The target was prefoldin subunit beta from Thermoproteaceae.

Target sequence: MAQIPPSLQDLVNRFNQAQAQLQNVLLRKQQYEAELKEVEKAISEIERLPQDAKIFKNVGNFLVPQSRDVALQELRDRKELLELHVKTLTRQESMLREQLDKLREEINKELAKLKGGATEAAKGGG

Starting antibody Fv, with VH and VL each numbered sequentially: VH: QITLKESGPTLVKPTQTLTLTCTVSGFSRYDGLTHWIRQPPGKALEWLGVIFSGSRTHYNAAFMSRLTITKDNSKNQVVLTMNNMDPVDTATYYCARLGDDDLSLDYWGQGTLVTVSS VL: DIQMTQSPSSLSASVGDRVTITCKASQDVIIFVAWYQQKPGKAPKLLIYDNSNLATGVPDRFSGSGYGTDFTFTISSLQPEDIATYFCQQFDGPLFTFGQGTKLEIK

Predicted structure:
């Protein structure tokens, strides 16, 4: 009903944007964490194999032979990259949660100004 | 204390192959990822590529046709090879590593200037 | 690919001045921005990581902030030893991209 001040509207817009960003970060983090778990399982299973075990790697539409030791090296490198992504997204999550808390506090301050301000002319004798 | 030092030729003729070696010494909280960066005189830093602990690499697309990064863990060395050098490749070349708690380059070598000229 | 556009390209200021340098990302994505100081003939030195965190041993007159596409590096009170070129850098793992640099001079 009442017109929202431009400053409050800006804060609400920034809050909504940060909330959407947080949801995207959490989704991507979940995806990388799931892949990290699968890579860790693959490393564990392949470490139990004999050194001369035959392992095959998908390259496009083809299966290409690969030694056990090369497969482990590639998986460990993949694990390192996934850990960087998860660490990155965890820090993004923390920053967005802090930003949302700060914006929520500012929005509450602006709402208190609107409620506590003399925005209504009181009728005397009244 | 971790340190990095670049070594190799300082003068290369056009069309020749550049080979630079980064020697890592001391202890590091985040071993295994070594980056190469270059800086043409008076210009911006250019990221070239990275090598992972198991020797997987990722390269800047602009250089990947000419660029190879390899490592020799027995010597604590990371080697940059860049084919078909041109005078525009004249730059200071740095090796660098990530910090353990940072997603940024905490450790840099002093750099080595490579001049590509007849 | 994310491009980082840094401004200004050069800046002159007096000792004690507040100095501000900006970087703008070409895409509206969440990135980590780091800021480096480079003195002539030396390798870059990390000052700020994760947009706003001071690296170990860096004086608190240096600060960073930003969100979205706009990132800011500030020296609250310029000192003579702060003469250097400053670079922003973004990380989109494992890829690094640098801004073109800002040369800071004392008047």
């Amino acid at each position: 009903m009442a017109q929202i001040p431009p400053s409050l509207q800006d804060l609400v817009n920034r809050f909504n944007q940060a909330q959407a960003q947080l949801q995207n970060v959490l989704l991507r983090k979940q995806q990388y964490e799931a892949e990290l778990k699968e890579v860790e399982k693959a490393i564990s299973e392949i470490e139990r194999l004999p050194q001369d075990a035959k392992i095959f790697k998908n390259v496009g539409n083809f299966l290409v032979p690969q030694s056990r030791d090369v497969a482990l090296q590639e998986l460990r490198d993949r694990k390192e990259l996934l850990e960087l992504h998860v660490k990155t997204l965890t820090r993004q999550e923390s920053m967005l949660r802090e930003q949302l808390d700060k914006l929520r506090e500012e929005i509450n301050k602006e709402l208190a100004k609107l409620k506590g301000g003399a925005t209504e002319a009181a009728k005397g004798g009244g | 204390q971790i340190t990095l030092k670049e070594s190799g030729p300082t003068l290369v003729k056009p069309t020749q192959t550049l080979t630079l070696t980064c020697t890592v010494s001391g202890f590091s909280r985040y071993d295994g990822l070594t980056h190469w960066i270059r800086q043409p005189p008076g210009k911006a830093l250019e990221w070239l590529g990275v090598i992972f602990s198991g020797s997987r690499t990722h390269y800047n697309a602009a250089f990947m046709s000419r660029l190879t990064i390899t490592k020799d863990n027995s010597k604590n060395q990371v080697v940059l090879t860049m084919n078909n050098m041109d005078p525009v490749d004249t730059a200071t070349y740095y090796c660098a590593r990530l910090g353990d708690d940072d997603l940024s380059l905490d450790y840099w070598g002093q750099g080595t200037l490579v001049t590509v000229s007849s | 690919d994310i491009q980082m556009t840094q401004s200004p390209s050069s800046l002159s200021a007096s000792v004690g001045d507040r100095v501000t340098i900006t970087c703008k990302a070409s895409q509206d994505v969440i990135i980590f921005v780091a800021w480096y100081q480079q003195k002539p003939g030396k390798a870059p030195k990390l000052l700020i990581y994760d947009n706003s965190n001071l690296a170990t041993g860096v004086p608190d007159r240096f600060s960073g902030s930003g969100y979205g596409t706009d990132f800011t590096f500030t020296i609250s009170s310029l000192q003579p030893e702060d003469i250097a070129t400053y670079f922003c850098q973004q990380f989109d793992g494992p890829l690094f991209t640098f801004g073109q640099g800002t040369k800071l001079e004392i008047k």

All structures and binding outcomes below were computed predictions, not measurements.

## Variant 1

The edits were VH S55F, VH L103Y and VL I31W. VH L103 had packed against target K87 and T88, while VH S55 grazed target D77 and VL I31 grazed target Q92. With these in place, the binder was predicted to fall far short of the starting design, which was kept. No reliable pose emerged. Three new aromatic rings may have crowded the interface, but none could be blamed individually.

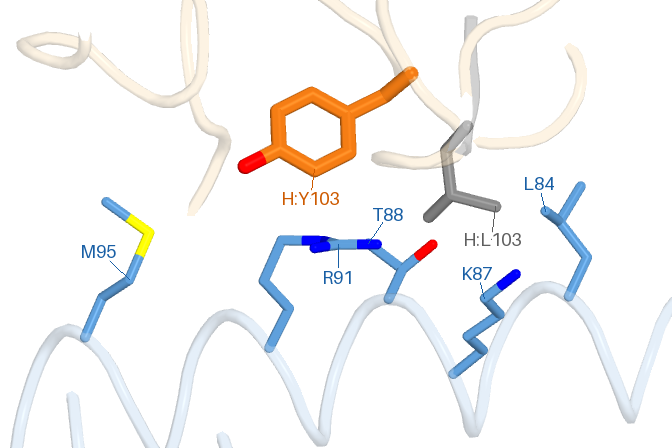
VH L103Y, with the old side chain in gray, the new one in orange, and target L84, K87, T88, R91 and M95 in blue. Each close-up shows one of several predicted models, with close polar atoms joined by dashes; the text goes by what most predictions agree on, which may be fewer bonds.

## Variant 2

VH F52L came with VL F91L and P94V. VH F52 had rested on target D77, E80 and L81, VL F91 had brushed target T88, and VL P94 had sat against target L81. For predicted binding, the set was harmful, and it was dropped. The binder could not be placed confidently, so contacts offered no explanation.

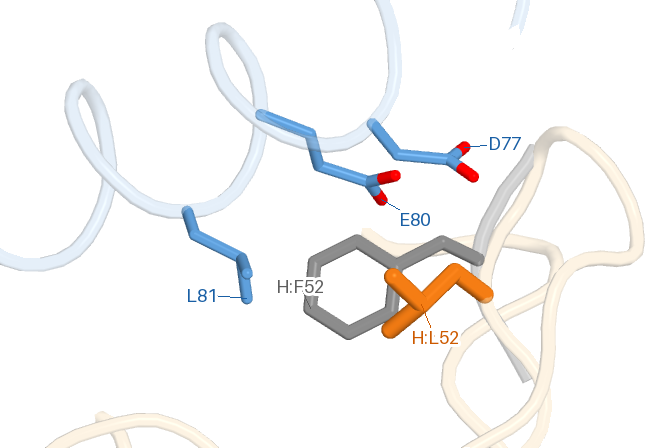
VH F52L beside target D77, E80 and L81.

## Variant 3

VH F52L was joined by VH D100S and VL F32G. Besides the VH F52 contacts, this involved a backbone hydrogen bond between VH D100 and target K87, and the packing of VL F32 across target T88, R91, Q92 and M95. Modelled binding deteriorated, and the starting design stayed. The pose was uncertain, though loss of nonpolar surface from both chains was a plausible cost.

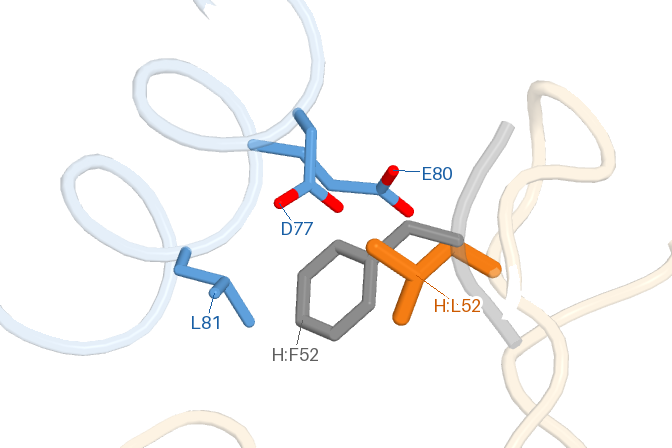
The VH F52L edit with target D77, E80 and L81.

## Variant 4

The edits were VH S53W, VH L103H and VL G93S. VH S53 had hydrogen-bonded to target E80, VH L103 had lain against target K87 and T88, and VL G93 had skimmed target L81 and H85. The variant was predicted to underperform the starting design by a wide margin and was discarded. It had no dependable pose. Losing the serine hydroxyl or making the leucine site polar could each have contributed.

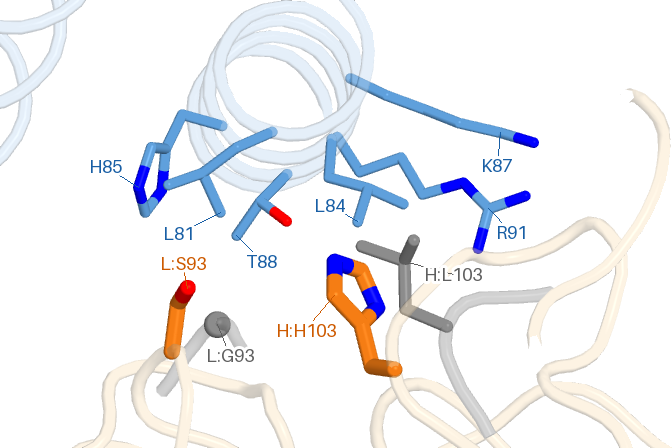
VH L103H and VL G93S, laid onto the earlier design's pose, with target L81, L84, H85, K87, T88 and R91.

## Variant 5

VH Y30M and F52Y were combined with VL F32T. VH Y30 had just reached target L84, while VH F52 covered target D77, E80 and L81, and VL F32 covered target T88, R91, Q92 and M95. The combination was inconsequential for predicted binding and was not kept. VH M30 made no stable contact, VH Y52 packed against target D77 and L81, and VL T32 only grazed target T88 and Q92. This suggested that VL position 32 did not need a ring.

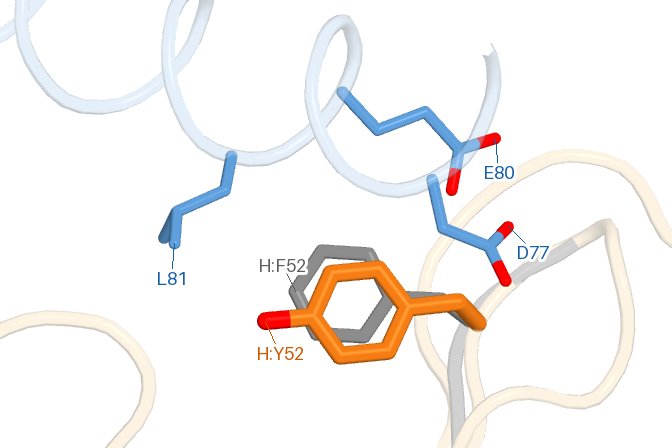
VH F52Y beside target D77, E80 and L81.

## Variant 6

The only edit was VH R56G, in CDR-H2, where the arginine had packed against target D77 and shared a backbone hydrogen bond with it. Predicted binding improved, making this the best design so far. VH G56 touched target Q73 and D77 only lightly, and VH D101 in CDR-H3 gained a salt bridge to target K87. The small, flexible glycine may have let the loop settle more easily against the helix.

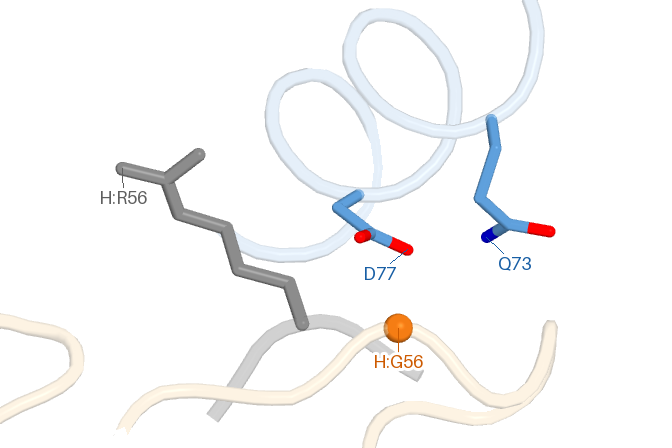
VH R56G near target Q73 and D77.

## Variant 7

VH G32E, G56E and L103S were made on the new background. There, VH G32 had skimmed target E80, VH G56 had skimmed target Q73 and D77, and VH L103 had rested on target L84 and T88. The binder was predicted to trail the best design so far badly, and the edits were dropped. No trustworthy pose was found. The glutamates may have repelled target D77 and E80, and serine offered little to replace leucine's packing.

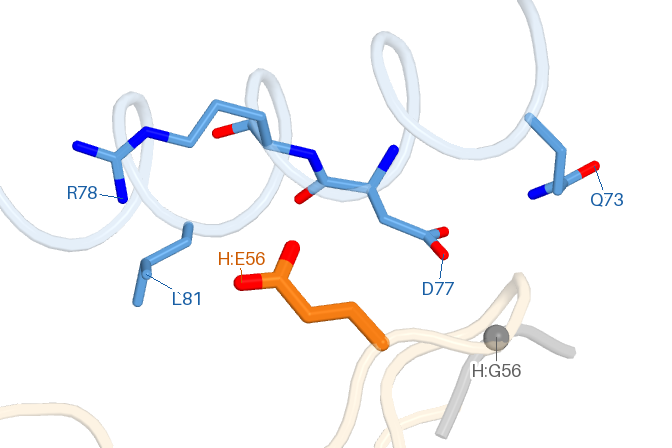
VH G56E with target Q73, D77, R78 and L81.

## Variant 8

The edits were VH F52R, VH D101Y and VL F32G. VH F52 had covered target D77, E80 and L81, and VL F32 by now lay on target L89 and Q92. VH D101 had held the salt bridge to target K87 and a backbone hydrogen bond with target R91. The set was very harmful to computed binding and was rejected. Without a reliable pose, lost charge pairing and lost packing remained only possible causes.

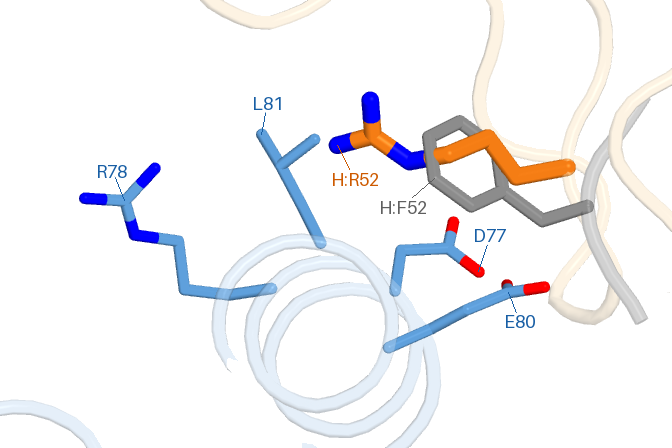
VH F52R with target D77, R78, E80 and L81.

## Variant 9

VH F52K alone replaced the ring lying on target D77, E80 and L81. Predicted binding persisted about unchanged, and phenylalanine was retained. The lysine packed only against target D77. VH S53 lost its backbone hydrogen bond with target E80, and VL P94 lost its packing on target L81. In apparent compensation, VL I30 and I31 packed against target L89 and Q92 respectively, and VL D92 formed a salt bridge with target R28.

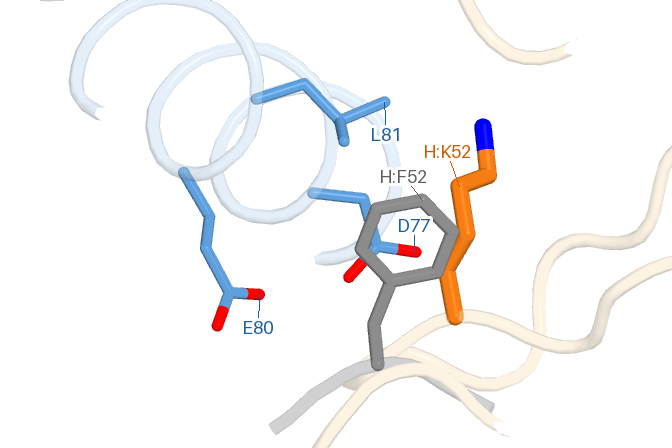
VH F52K beside target D77, E80 and L81.

## Variant 10

VH L33M came with VL F32I and A55E. VH L33 in CDR-H1 had leaned on target E80 and VL F32 in CDR-L1 on target L89 and Q92, while VL A55 had no regular contact. With these edits, the binder was predicted to far outperform the best design so far, and all three were carried forward.

The pose shifted. VH M33 packed against target L84, VL I32 spanned target T88, R91, Q92 and M95, and VL E55 still had no regular partner. VL I30 gained target L96, while VH D101 lost its salt bridge. Better matching of nonpolar side chains along the helix was a likely reason, though no edit was tested alone.

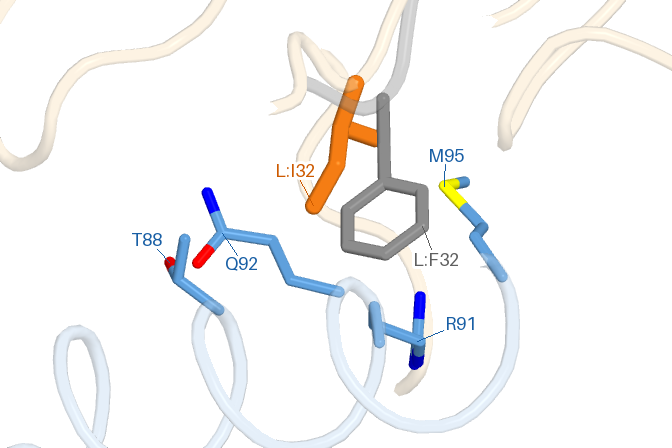
VL F32I with target T88, R91, Q92 and M95, the old binder laid onto the new pose.

## Variant 11

The edits were VH D101M, VL I32Y and VL F91W. VH D101 had shared a backbone hydrogen bond with target R91, VL I32 had held the patch just described, and VL F91 had rested on target L84. They were highly detrimental to modelled binding and were dropped.

VH M101 kept the bond and packed against target R91. In a shifted pose, VL Y32 hydrogen-bonded to target H85 and lay on H85 and T88, while VL W91 met target L81 and H85. Despite gains elsewhere, VH F52 lost target L81, VH L103 lost target K87, and VL I30 lost its backbone bond with target Q92. The larger rings may have pushed the binder out of register.

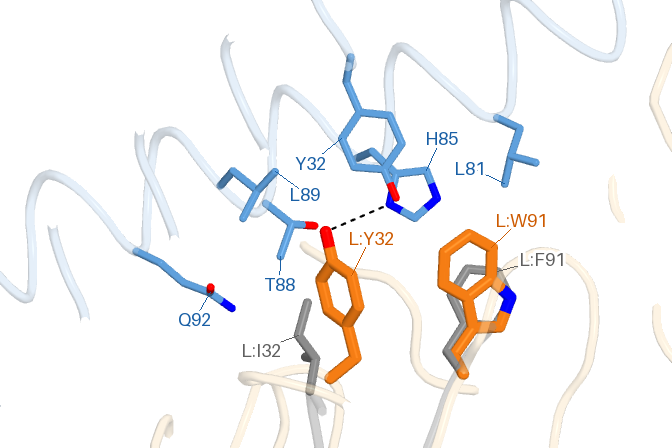
VL I32Y and F91W with target Y32, L81, H85, T88, L89 and Q92, the old binder laid onto the new pose.

## Variant 12

VL F91I replaced the CDR-L3 ring that had packed against target L84. Predicted binding deteriorated, so phenylalanine stayed. The isoleucine only brushed target T88. VH D102 gained packing and a salt bridge with target K87, while VH D100 lost its backbone bond to that residue. The shorter side chain seemed to reach target L84 less readily.

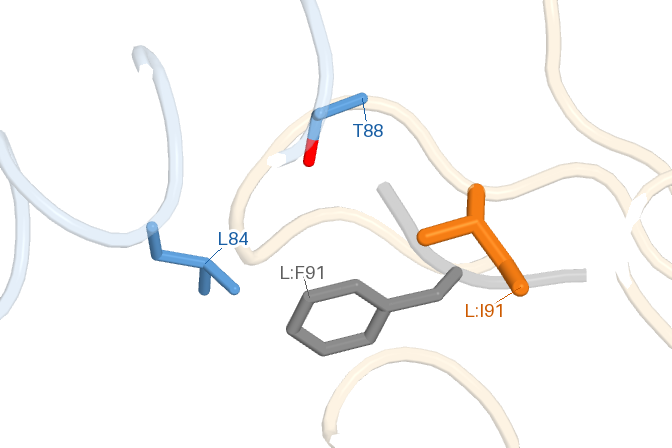
VL F91I near target L84 and T88.

## Variant 13

VL I31Y changed a CDR-L1 residue that had scarcely reached target M95. The binder was predicted to match the best design so far, and the edit was not adopted. Tyrosine made the same glancing contact, suggesting a peripheral position with room for a ring but little to gain from one.

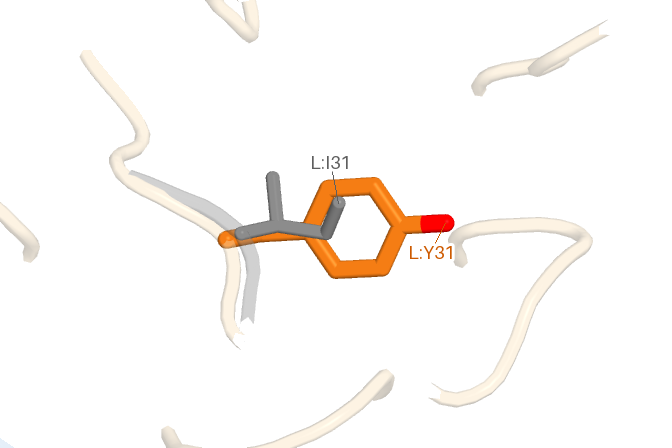
VL I31Y, with no target residue close enough to be drawn.

## Variant 14

VH Y30T and S55G accompanied VL F91I. VH Y30 had lacked a stable contact, VH S55 had grazed target D77, and VL F91 had sat on target L84. Together they made little difference to predicted binding and were not kept. VH T30 remained unengaged, VH G55 made a backbone hydrogen bond with target D77, and VL I91 this time packed against target L84. The VH edits may have offset the cost of VL F91I, perhaps through a more flexible CDR-H2.

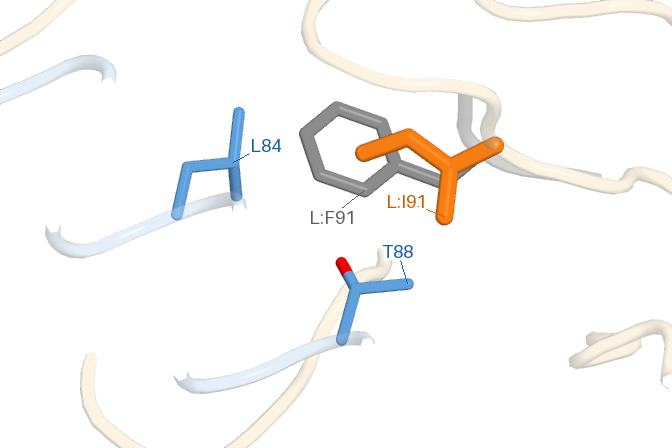
The VL F91I edit with target L84 and T88.

## Variant 15

VH F52N, S55L and G56D all fell in CDR-H2. VH F52 had covered target D77, E80 and L81, while VH S55 grazed target D77 and VH G56 bonded to it through the backbone. Computed binding deteriorated sharply, and the set was discarded. VH N52 packed only against target E80, VH L55 made a backbone hydrogen bond with target D77, and VH D56 pressed against that same aspartate. Adjacent negative charges and reduced packing were plausible causes.

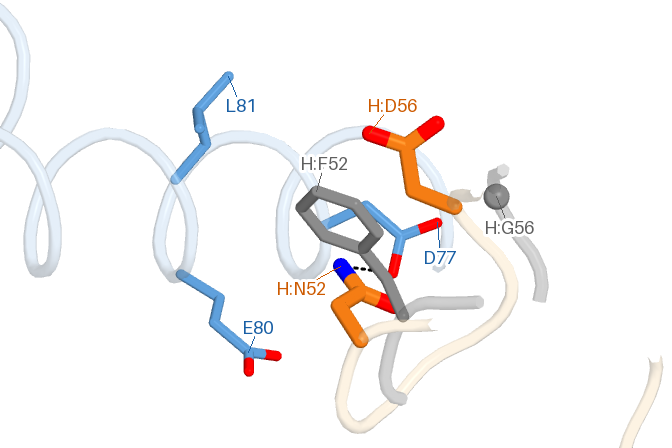
VH F52N and G56D with target D77, E80 and L81.

## Variant 16

VH G56R restored the original arginine where glycine had made a backbone hydrogen bond with target D77. The binder was predicted to underperform the best design so far, and glycine stayed. Arginine kept the bond and added packing on target D77, and VH S55 gained a backbone bond there too, but VL I32 lost target M95. Bulk at this end of the interface may have compromised the fit at the other.

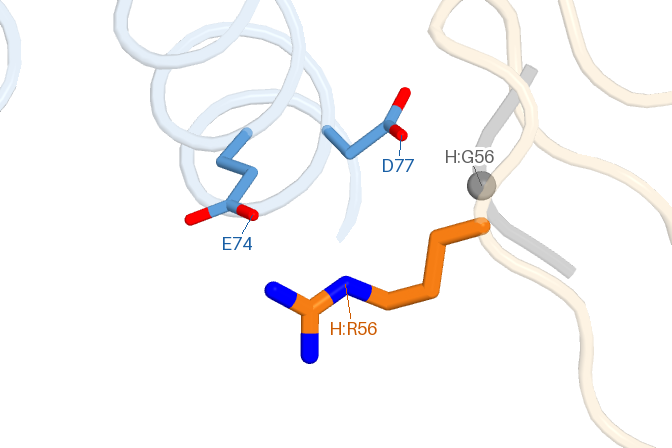
VH G56R near target E74 and D77.

## Final design

The overall best was variant 10, carrying VH L33M and R56G with VL F32I and A55E. It was predicted to bind far better than the start, with moderate confidence in the modelled interface.

Final sequence: VH: QITLKESGPTLVKPTQTLTLTCTVSGFSRYDGMTHWIRQPPGKALEWLGVIFSGSGTHYNAAFMSRLTITKDNSKNQVVLTMNNMDPVDTATYYCARLGDDDLSLDYWGQGTLVTVSS VL: DIQMTQSPSSLSASVGDRVTITCKASQDVIIIVAWYQQKPGKAPKLLIYDNSNLETGVPDRFSGSGYGTDFTFTISSLQPEDIATYFCQQFDGPLFTFGQGTKLEIK

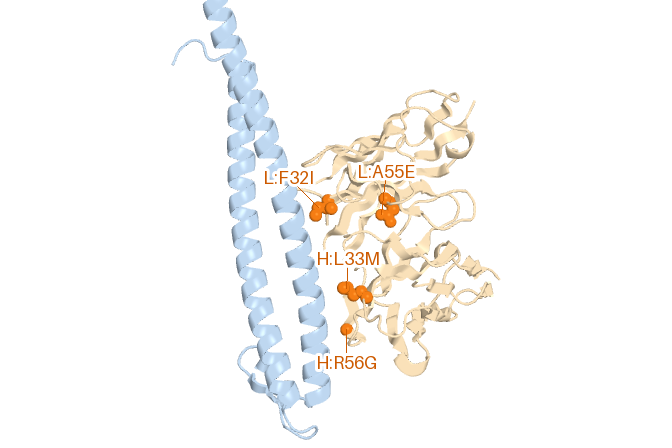
The whole final complex, with the target pale blue, the binder pale orange and side chains that differ from the start as orange spheres.

The predictions favored nonpolar side chains along the target's helical face: VH M33 and VL F91 on target L84, VH F52 and VL P94 on target L81, and VH L103 on target K87, T88 and R91. Further along, aliphatic VL I32 covered target T88, R91, Q92 and M95, and VL I30 reached target Q21, Q92 and L96. Lysine was tolerated at VH 52, as was tyrosine at VL 31, without predicted gain.

Near acidic target D77 and E80, the predictions favored small, uncharged, hydrogen-bonding residues at VH S53, G54 and G56. Glycine over arginine at VH 56 was the best-supported choice, having been tested alone in both directions. Basic target K87 and R91 were held by backbone bonds with VH D100 and D101, and target R91 also by a salt bridge with VL D50.

The predictions argued against VL F91I on its own. They also disfavored acidic residues beside target D77 and E80, larger rings at VL 32 and 91 together, glycine at VL 32, and polar or aromatic replacements for VH L103, although these warnings rested only on combined edits.